The binder covered a largely hydrophobic surface on an RGS domain-containing protein from a percomorph fish, a patch formed by several helices and edged with loops and charged side chains. The binder itself was a helical miniprotein of 94 residues that laid its first and third helices against this patch. All structures and outcomes described here were predicted by computation, and none was checked by experiment.

Target sequence: MSSVVSSGSIQRDRFHFGTCSGGLHVFRGFLRSEFSEENLEFWLACEDYGVSRSNLQKTKASSIYSQFINPDAPKEVNLDAETREALLSVMDSPCADTFKEAQQKIYNLMAKDSFPRFLRSHQCIEAIKAF

Starting binder sequence: SEEERRREEEARREIRRRLFGFVRSLVDIVENVEDYEELKRRLEEAKRYIARELRRIAREFPYDGAEEFKEFLYSLGELYLELRRGEFERRRRQ

In silico complex, binder last:
Amino acid sequence: MSSVVSSGSIQRDRFHFGTCSGGLHVFRGFLRSEFSEENLEFWLACEDYGVSRSNLQKTKASSIYSQFINPDAPKEVNLDAETREALLSVMDSPCADTFKEAQQKIYNLMAKDSFPRFLRSHQCIEAIKAF
Amino acid sequence: SEEERRREEEARREIRRRLFGFVRSLVDIVENVEDYEELKRRLEEAKRYIARELRRIAREFPYDGAEEFKEFLYSLGELYLELRRGEFERRRRQ
């Protein structure tokens, strides 16, 4: 009853990356065309990190740092050196709010820059015309 | 039939016109609204408006796919709300 039926006790994802979230899909394509999809990926990884159990957080923090923060990272996001150094100094003992400041900087960039441009973009217009 | 095809095309044009209007409203909200509670209120008003307009159009011009249009527009609004949520929460703590 509990585990199978608790698919009904929903821990709702705020964004579902699948087919039903067409706006996110098109926005991701826009970011990809501008070579900034890593901003969205970083933001989502930090959301997942923040709701993860503490016994998984050290491993996830290390993965986030190596993928997005390290200057040689394959998906390096644009963060100032002070923020990167602060993150490095706490990777041995991360806590639930370790990435909050970095995450906030990246979503401010997306909300104030990328998203307004997306709404006027060819990708957004063509998505509407396709209906 | 030819007449059905024409009516469907008219419905699509009218729906697209309303959708572009919604996106223009969203652009205005994104560029001008800084308060998170006002943002939520303005987005909810816009959602109600577009849902009402789509129902009105569907009653006169049968059209499949209106629900997908609505879901797309709602997802844009929700995406923006999520991008702003952390900023708003941070400002309230400061």
């Amino acid at each position: 009853m509990s585990s199978v039926v608790s698919s009904g006790s929903i821990q709702r994802d705020r964004f579902h990356f699948g087919t039903c979230s067409g706006g996110l899909h098109v926005f991701r394509g826009f970011l990809r065309s501008e070579f900034s999809e890593e901003n969205l990926e970083f933001w989502l990884a930090c959301e997942d990190y923040g709701v993860s159990r503490s016994n998984l957080q050290k491993t996830k923090a290390s993965s986030i740092y190596s993928q997005f923060i390290n200057p040689d990272a394959p998906k390096e996001v644009n963060l100032d050196a002070e923020t990167r150094e602060a993150l490095l100094s706490v990777m041995d003992s991360p806590c639930a709010d370790t990435f909050k400041e970095a995450q906030q900087k990246i979503y401010n960039l997306m909300a104030k820059d990328s998203f307004p441009r997306f709404l006027r973009s060819h990708q957004c217009i063509e998505a509407i015309k396709a209906f | 039939s030819e007449e059905e095809r024409r009516r469907e095309e008219e419905a699509r044009r009218e729906i697209r016109r309303r959708l572009f209007g919604f996106v223009r409203s969203l652009v205005d909200i994104v560029e001008n609204v800084e308060d998170y509670e006002e943002l939520k209120r303005r987005l909810e008003e816009a959602k109600r408006y577009i849902a009402r307009e789509l129902r009105r159009i569907a009653r006169e011009f049968p059209y499949d796919g209106a629900e997908e249009f609505k879901e797309f527009l709602y997802s844009l609004g929700e995406l923006y709300l999520e991008l702003r949520r952390g900023e708003f929460e941070r400002r309230r703590r400061q």

Each variant was made from the best design so far, called the parent, and compared with it.

E68P replaced a glutamate near the start of the binder's third helix that lay against the target's terminal Phe131. In the predictions, the variant looked like a better binder than the starting design, and it became the parent. Pro68 made no lasting contact, but binder Ile15 now reached Phe131 and binder Phe69 reached the target's Ala130. Other contacts disappeared, including a salt bridge from binder Glu87 to the target's Lys112. Proline fits well near the start of a helix, so it may have helped by shaping the binder's backbone.

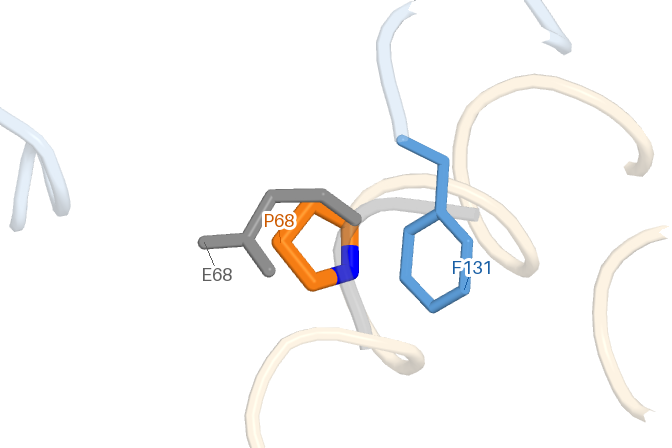
E68P beside the target's Phe131, with the old side chain in gray, the new one in orange and the target in blue. Only one of the repeated predictions is pictured each time, with dashes for its possible hydrogen bonds; the text goes by what most predictions agree on, which may be fewer bonds.

V27I enlarged a valine in the binder's first helix that rested on the target's Leu119. It seemed to enhance predicted affinity and was carried forward. Ile27 kept Leu119 and also reached the target's Arg120. The extra carbon probably filled space beside the arginine, whose long stem offers a nonpolar surface despite its charged tip.

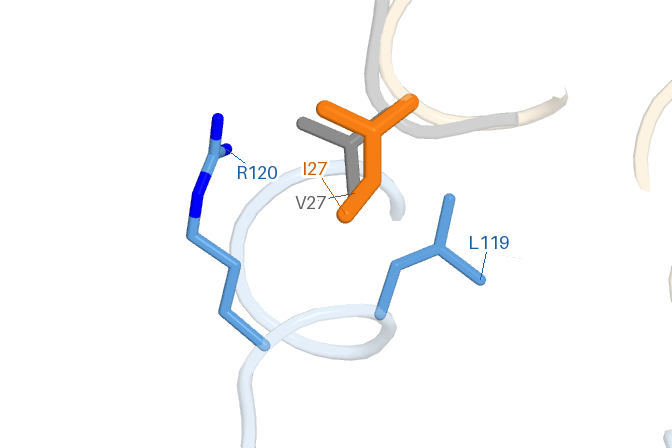
V27I with the target's Leu119 and Arg120.

I27T put a smaller, polar residue in place of the isoleucine lying against the target's Leu119 and Arg120. The modelled interaction suffered. Thr27 only grazed those residues. Threonine is branched like isoleucine, so the loss probably reflected its shorter reach and its hydroxyl group.

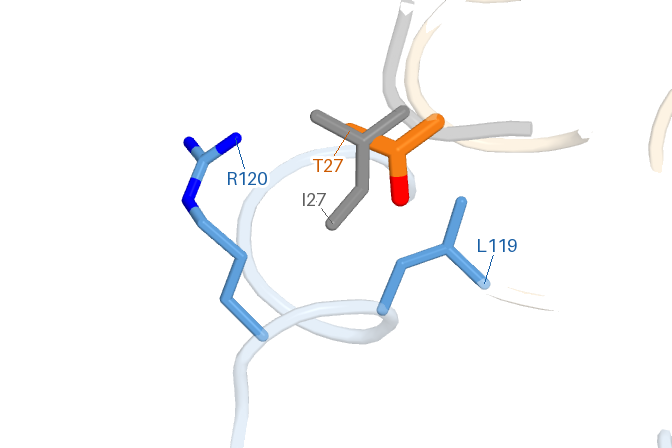
I27T with the target's Leu119 and Arg120.

L19I and E87Y came together. In the binder, Leu19 had touched the target's Ile128 from the first helix, while Glu87, in the third, had a backbone hydrogen bond to the target's Gln104. Versus the parent, this variant was predicted to bind far worse. Ile19 still met Ile128, Tyr87 lay against the target's Gln104 and Asn108, and binder Arg16 regained a hydrogen bond to the backbone of the target's Lys129. These contacts did not explain the drop, and neither substitution could be blamed alone.

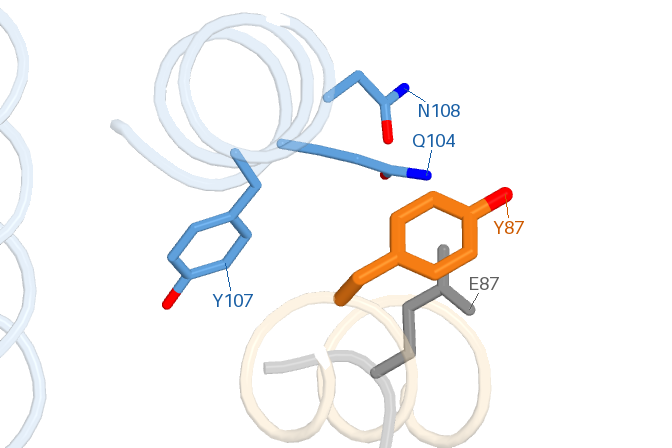
E87Y with the target's Gln104, Tyr107 and Asn108.

E31Y was paired with E87Y, altering the binder glutamate that formed a salt bridge with the target's Arg120 and the one bonded to its Gln104. The variant looked like neither a better nor a worse binder in the predictions, so the parent stayed. Tyr31 settled on the target's Pro116, and Tyr87 found no stable partner. Either the salt bridge mattered little or the ring made up for it. Tyr87 was tolerated here, which cast some suspicion on L19I without isolating it.

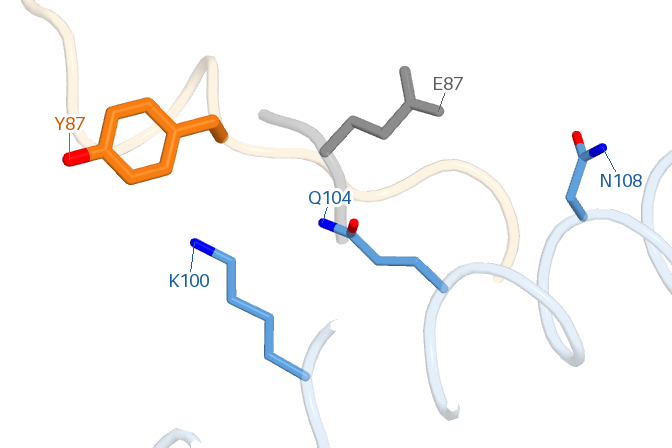
E87Y with the target's Lys100, Gln104 and Asn108.

F20K exchanged a first-helix phenylalanine that nestled among the target's Ile125, Ile128 and Lys129. It seemed to diminish predicted affinity sharply. The binder could no longer be placed with confidence, so its new contacts were unknown. Most likely the ring had been an anchor, and a positive charge was ill suited to a spot lined by isoleucines and a lysine.

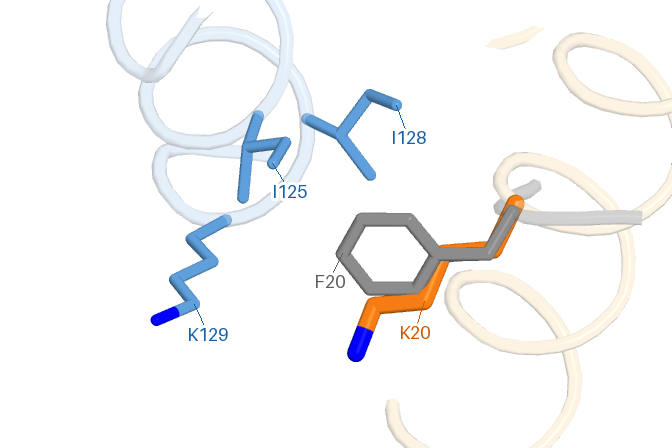
F20K with the target's Ile125, Ile128 and Lys129.

Y80F and E89N both fell in the binder's third helix, where Tyr80 covered the target's Ala111 and Phe115 and Glu89 had no regular contact. The computed interaction suffered badly. The binder shifted, Phe80 kept only Phe115, and Asn89 remained unengaged. Binder Leu76 gained Phe115 while binder Leu83 lost it. The tyrosine hydroxyl may have helped seat the helix, but an effect of E89N on the helix could not be excluded.

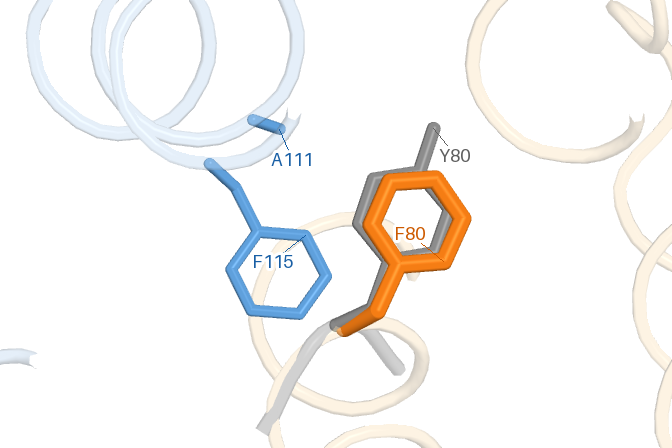
Y80F with the target's Ala111 and Phe115.

L19V shortened the binder leucine touching the target's Ile128. It was predicted to bind about as well as the parent, which was retained. Val19 still reached Ile128, suggesting that a smaller nonpolar group sufficed. Valine branches next to the backbone just as isoleucine does, so such branching alone was an unlikely cause of the drop with L19I and E87Y.

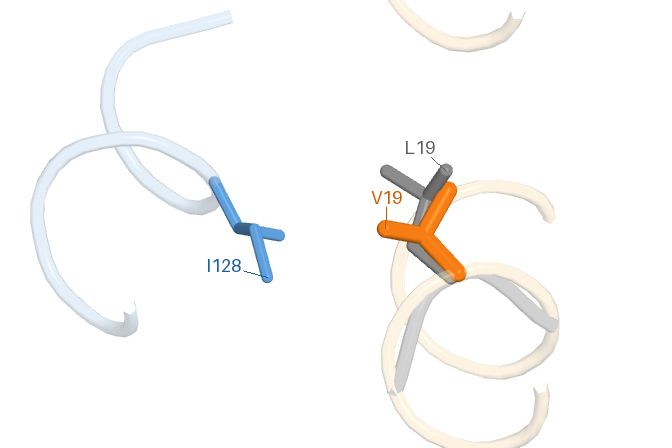
L19V with the target's Ile128.

I27D introduced a negative charge where the binder's isoleucine met the target's Leu119 and Arg120. The variant looked like a worse binder than the parent in the model. Asp27 formed a salt bridge with Arg120 but lost Leu119, and binder Arg93 came near the like-charged Lys100 of the target. As with threonine, giving up nonpolar contact was probably the cost, and the charge pair did not repay it.

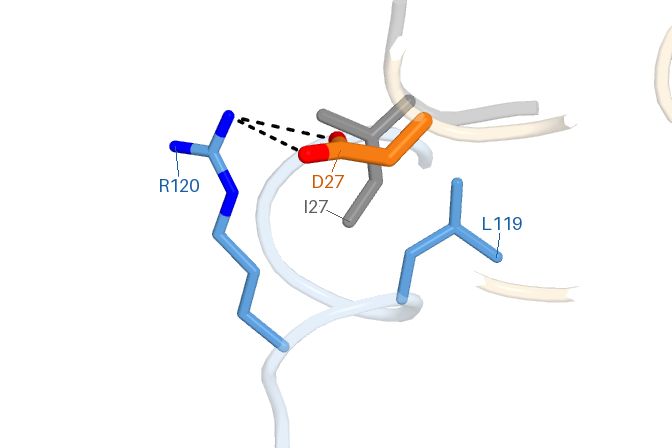
I27D with the target's Leu119 and Arg120.

F72W enlarged a ring in the binder's third helix that sat among the target's Gly22, Gly23, Val26, Ala127 and Ile128. It seemed to reduce predicted affinity. Trp72 hydrogen-bonded to the backbone of Gly23 and lay against that residue and the target's Leu24, Phe27 and Phe118. The larger ring apparently did not fit the original hollow, and its new surroundings were a poorer substitute.

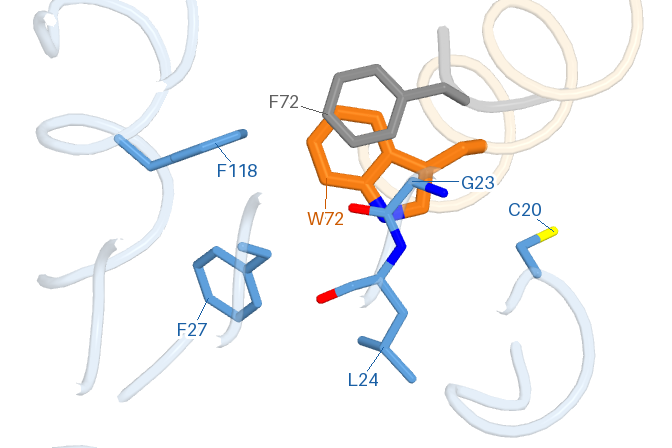
F72W with the target's Cys20, Gly23, Leu24, Phe27 and Phe118, the old binder overlaid on the new pose.

R24E and L79I were combined. The binder's Arg24, in the first helix, had no persistent target contact, whereas its Leu79, in the third, touched the target's Phe17, Leu24, Phe27 and Phe115. The predicted interaction benefited, and this variant became the parent. Glu24 also stayed clear of the target. Ile79 kept Leu24 and Phe115 but traded Phe17 and Phe27 for the target's Gly23 and Trp43. Isoleucine may have fitted better, or the charge reversal may have suited the target's nearby basic residues; the two effects were not separated.

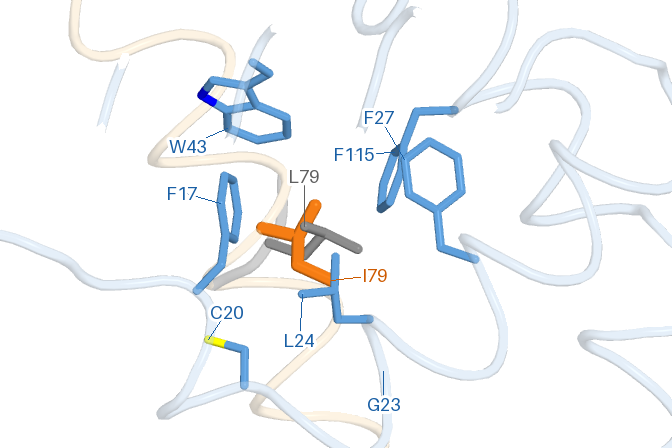
L79I with the target's Phe17, Cys20, Gly23, Leu24, Phe27, Trp43 and Phe115.

Y63W changed a binder loop residue that leaned on the target's Phe131. Versus the parent, it was expected to bind equally well and was not adopted. Trp63 hydrogen-bonded to the backbone of Phe131, while binder Arg12 and Ile15 lost that residue and binder Arg16 moved its hydrogen bond to the target's Lys129. The end of the target chain seemed able to accept several arrangements.

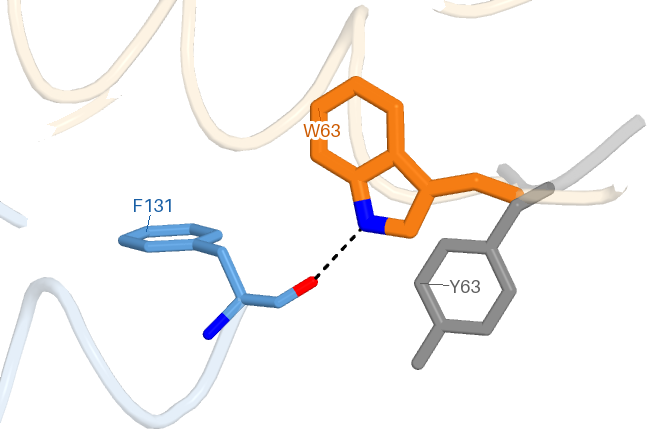
Y63W with the target's Phe131, the old binder overlaid on the new pose.

L19M placed a more flexible side chain where the binder's leucine now touched the target's Ile128 and Phe131. The modelled variant looked no better or worse than the parent. Met19 kept both partners, with some reshuffling of neighboring contacts. Like valine, methionine apparently supplied enough nonpolar surface.

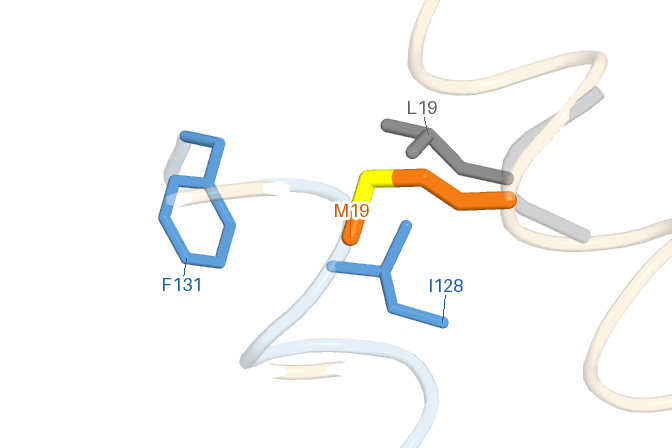
L19M with the target's Ile128 and Phe131.

F69V removed a third-helix ring of the binder that contacted the target's Ile128, Ala130 and Phe131. It seemed to leave predicted affinity intact. Val69 retained only Phe131, which binder Phe72 also picked up as binder Arg12, Ile15 and Tyr63 let go. Despite its broad contact, the ring at 69 was probably not an anchor.

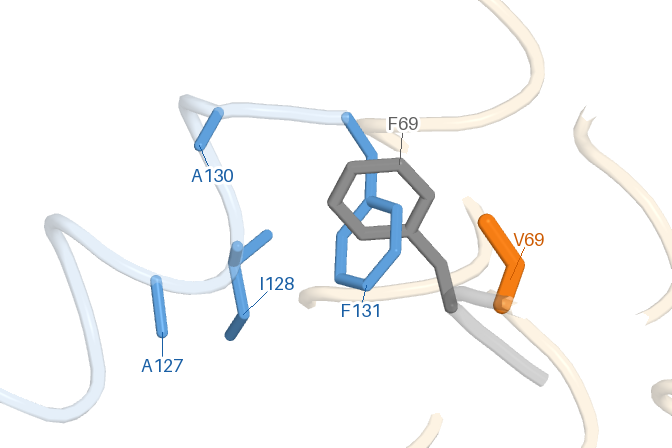
F69V with the target's Ala127, Ile128, Ala130 and Phe131.

E82V replaced a third-helix glutamate of the binder that lay on the target's Phe15 and Trp43, close to its like-charged Glu47. The computed interaction suffered. Val82 kept Trp43 and exchanged Phe15 for the target's Phe17. Removing the apparent repulsion was not enough, perhaps because the longer glutamate fitted this edge better or because valine is less favorable in a helix.

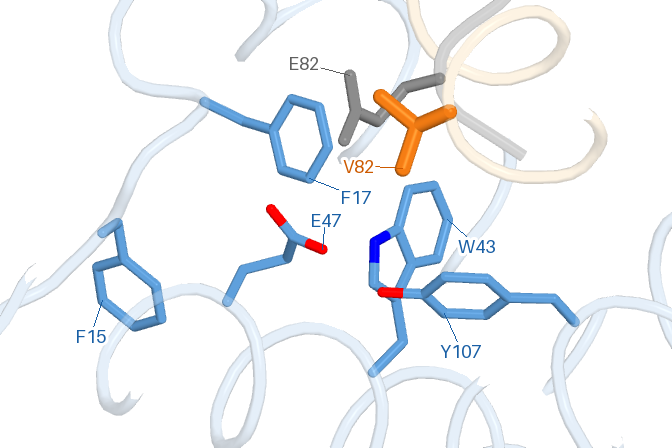
E82V with the target's Phe15, Phe17, Trp43, Glu47 and Tyr107.

R12K kept the charge of a first-helix arginine of the binder that rested on the target's Phe131. The variant was predicted to bind about as well as the parent. Lys12 scarcely reached Phe131, so this peripheral contact probably contributed little.

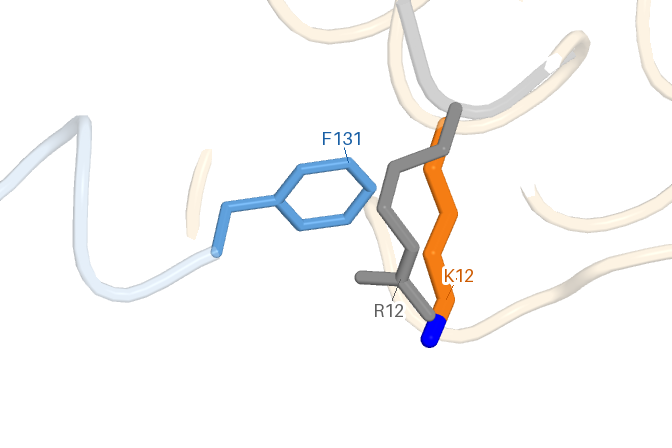
R12K with the target's Phe131.

L76Q put an amide in the binder's third helix, where leucine had fitted against the target's Gly23 and Phe118. In the predictions, it looked like a worse binder than the parent. The binder moved, Gln76 lay against the target's Phe115 instead, and binder Phe72 lost the target's Gly22. A polar group was probably hard to bury in the middle of this nonpolar surface.

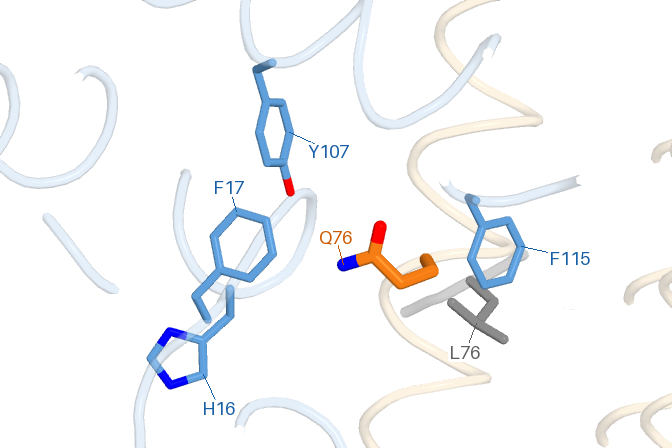
L76Q with the target's His16, Phe17, Tyr107 and Phe115, the old binder overlaid on the new pose.

F72H substituted a smaller, more polar ring for the binder phenylalanine seated on the target's Gly22, Gly23, Val26 and Ala127. It seemed to diminish predicted affinity greatly. The pose changed, His72 lay against the target's Gly23, Leu24 and Phe27, and binder Val23 and Val30 lost the target's Ile128 and Phe115, respectively. Taken with the tryptophan result, this suggested a hollow matched to both the size and the nonpolar character of phenylalanine.

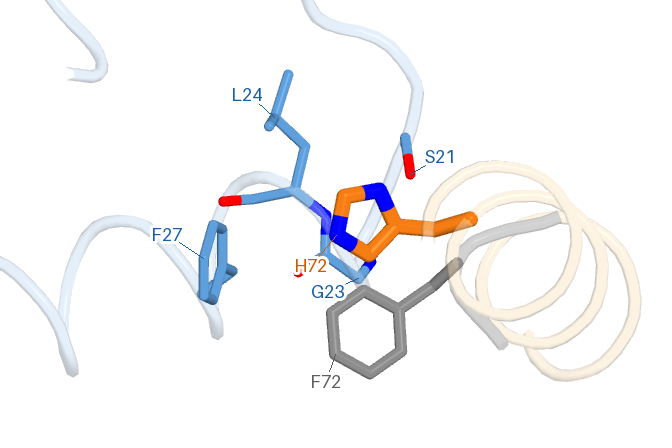
F72H with the target's Ser21, Gly23, Leu24 and Phe27, the old binder overlaid on the new pose.

L19M and Y63W were then tried together, changing the binder leucine on the target's Ile128 and Phe131 and the loop tyrosine on Phe131. The predicted interaction was essentially unaffected. Met19 held both partners, while Trp63 had no consistent contact. Each substitution had been neutral alone, and pairing them revealed no hidden benefit.

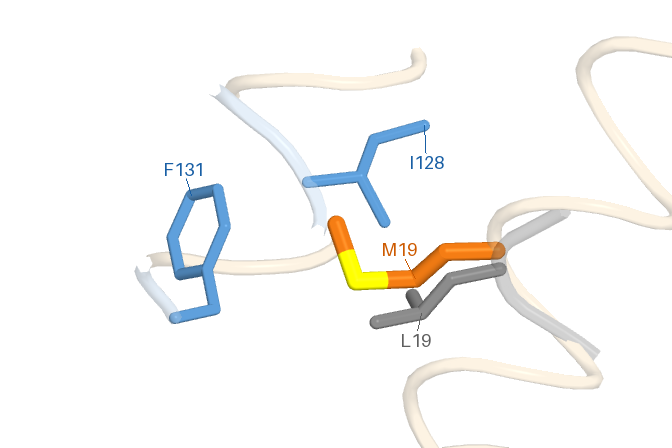
L19M with the target's Ile128 and Phe131.

The best design overall carried E68P, V27I, R24E and L79I. It was predicted to bind far better than the starting design, with a confidently modelled interface.

Final binder sequence: SEEERRREEEARREIRRRLFGFVESLIDIVENVEDYEELKRRLEEAKRYIARELRRIAREFPYDGAEPFKEFLYSLGEIYLELRRGEFERRRRQ

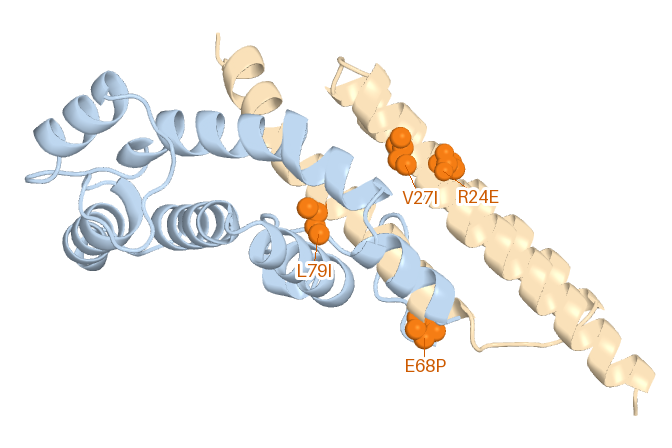
The whole final complex, with the target in pale blue, the binder in pale orange and the side chains that differ from the start as orange spheres.

The predictions favored a binder that covered this target with closely fitted nonpolar side chains. In the first helix, that meant Phe20 against the target's Ile125, Ile128 and Lys129, and Ile27 against its Leu119 and Arg120. In the third, it meant Phe72 over the target's Gly22, Gly23, Val26 and Ala127, and Leu76 against its Gly23 and Phe118. Binder Ile79 and Tyr80, both on the target's Phe115, were worth keeping, although their evidence came from paired substitutions. Proline was preferred at binder position 68, and glutamate over valine at 82. Around the target's Phe131, binder positions 12, 19, 63 and 69 accepted alternatives without gain, though isoleucine at 19 remained suspect. The changes to avoid were polar or charged side chains at binder positions 20, 27, 72 and 76, even where they offered a salt bridge, and an oversized ring at 72.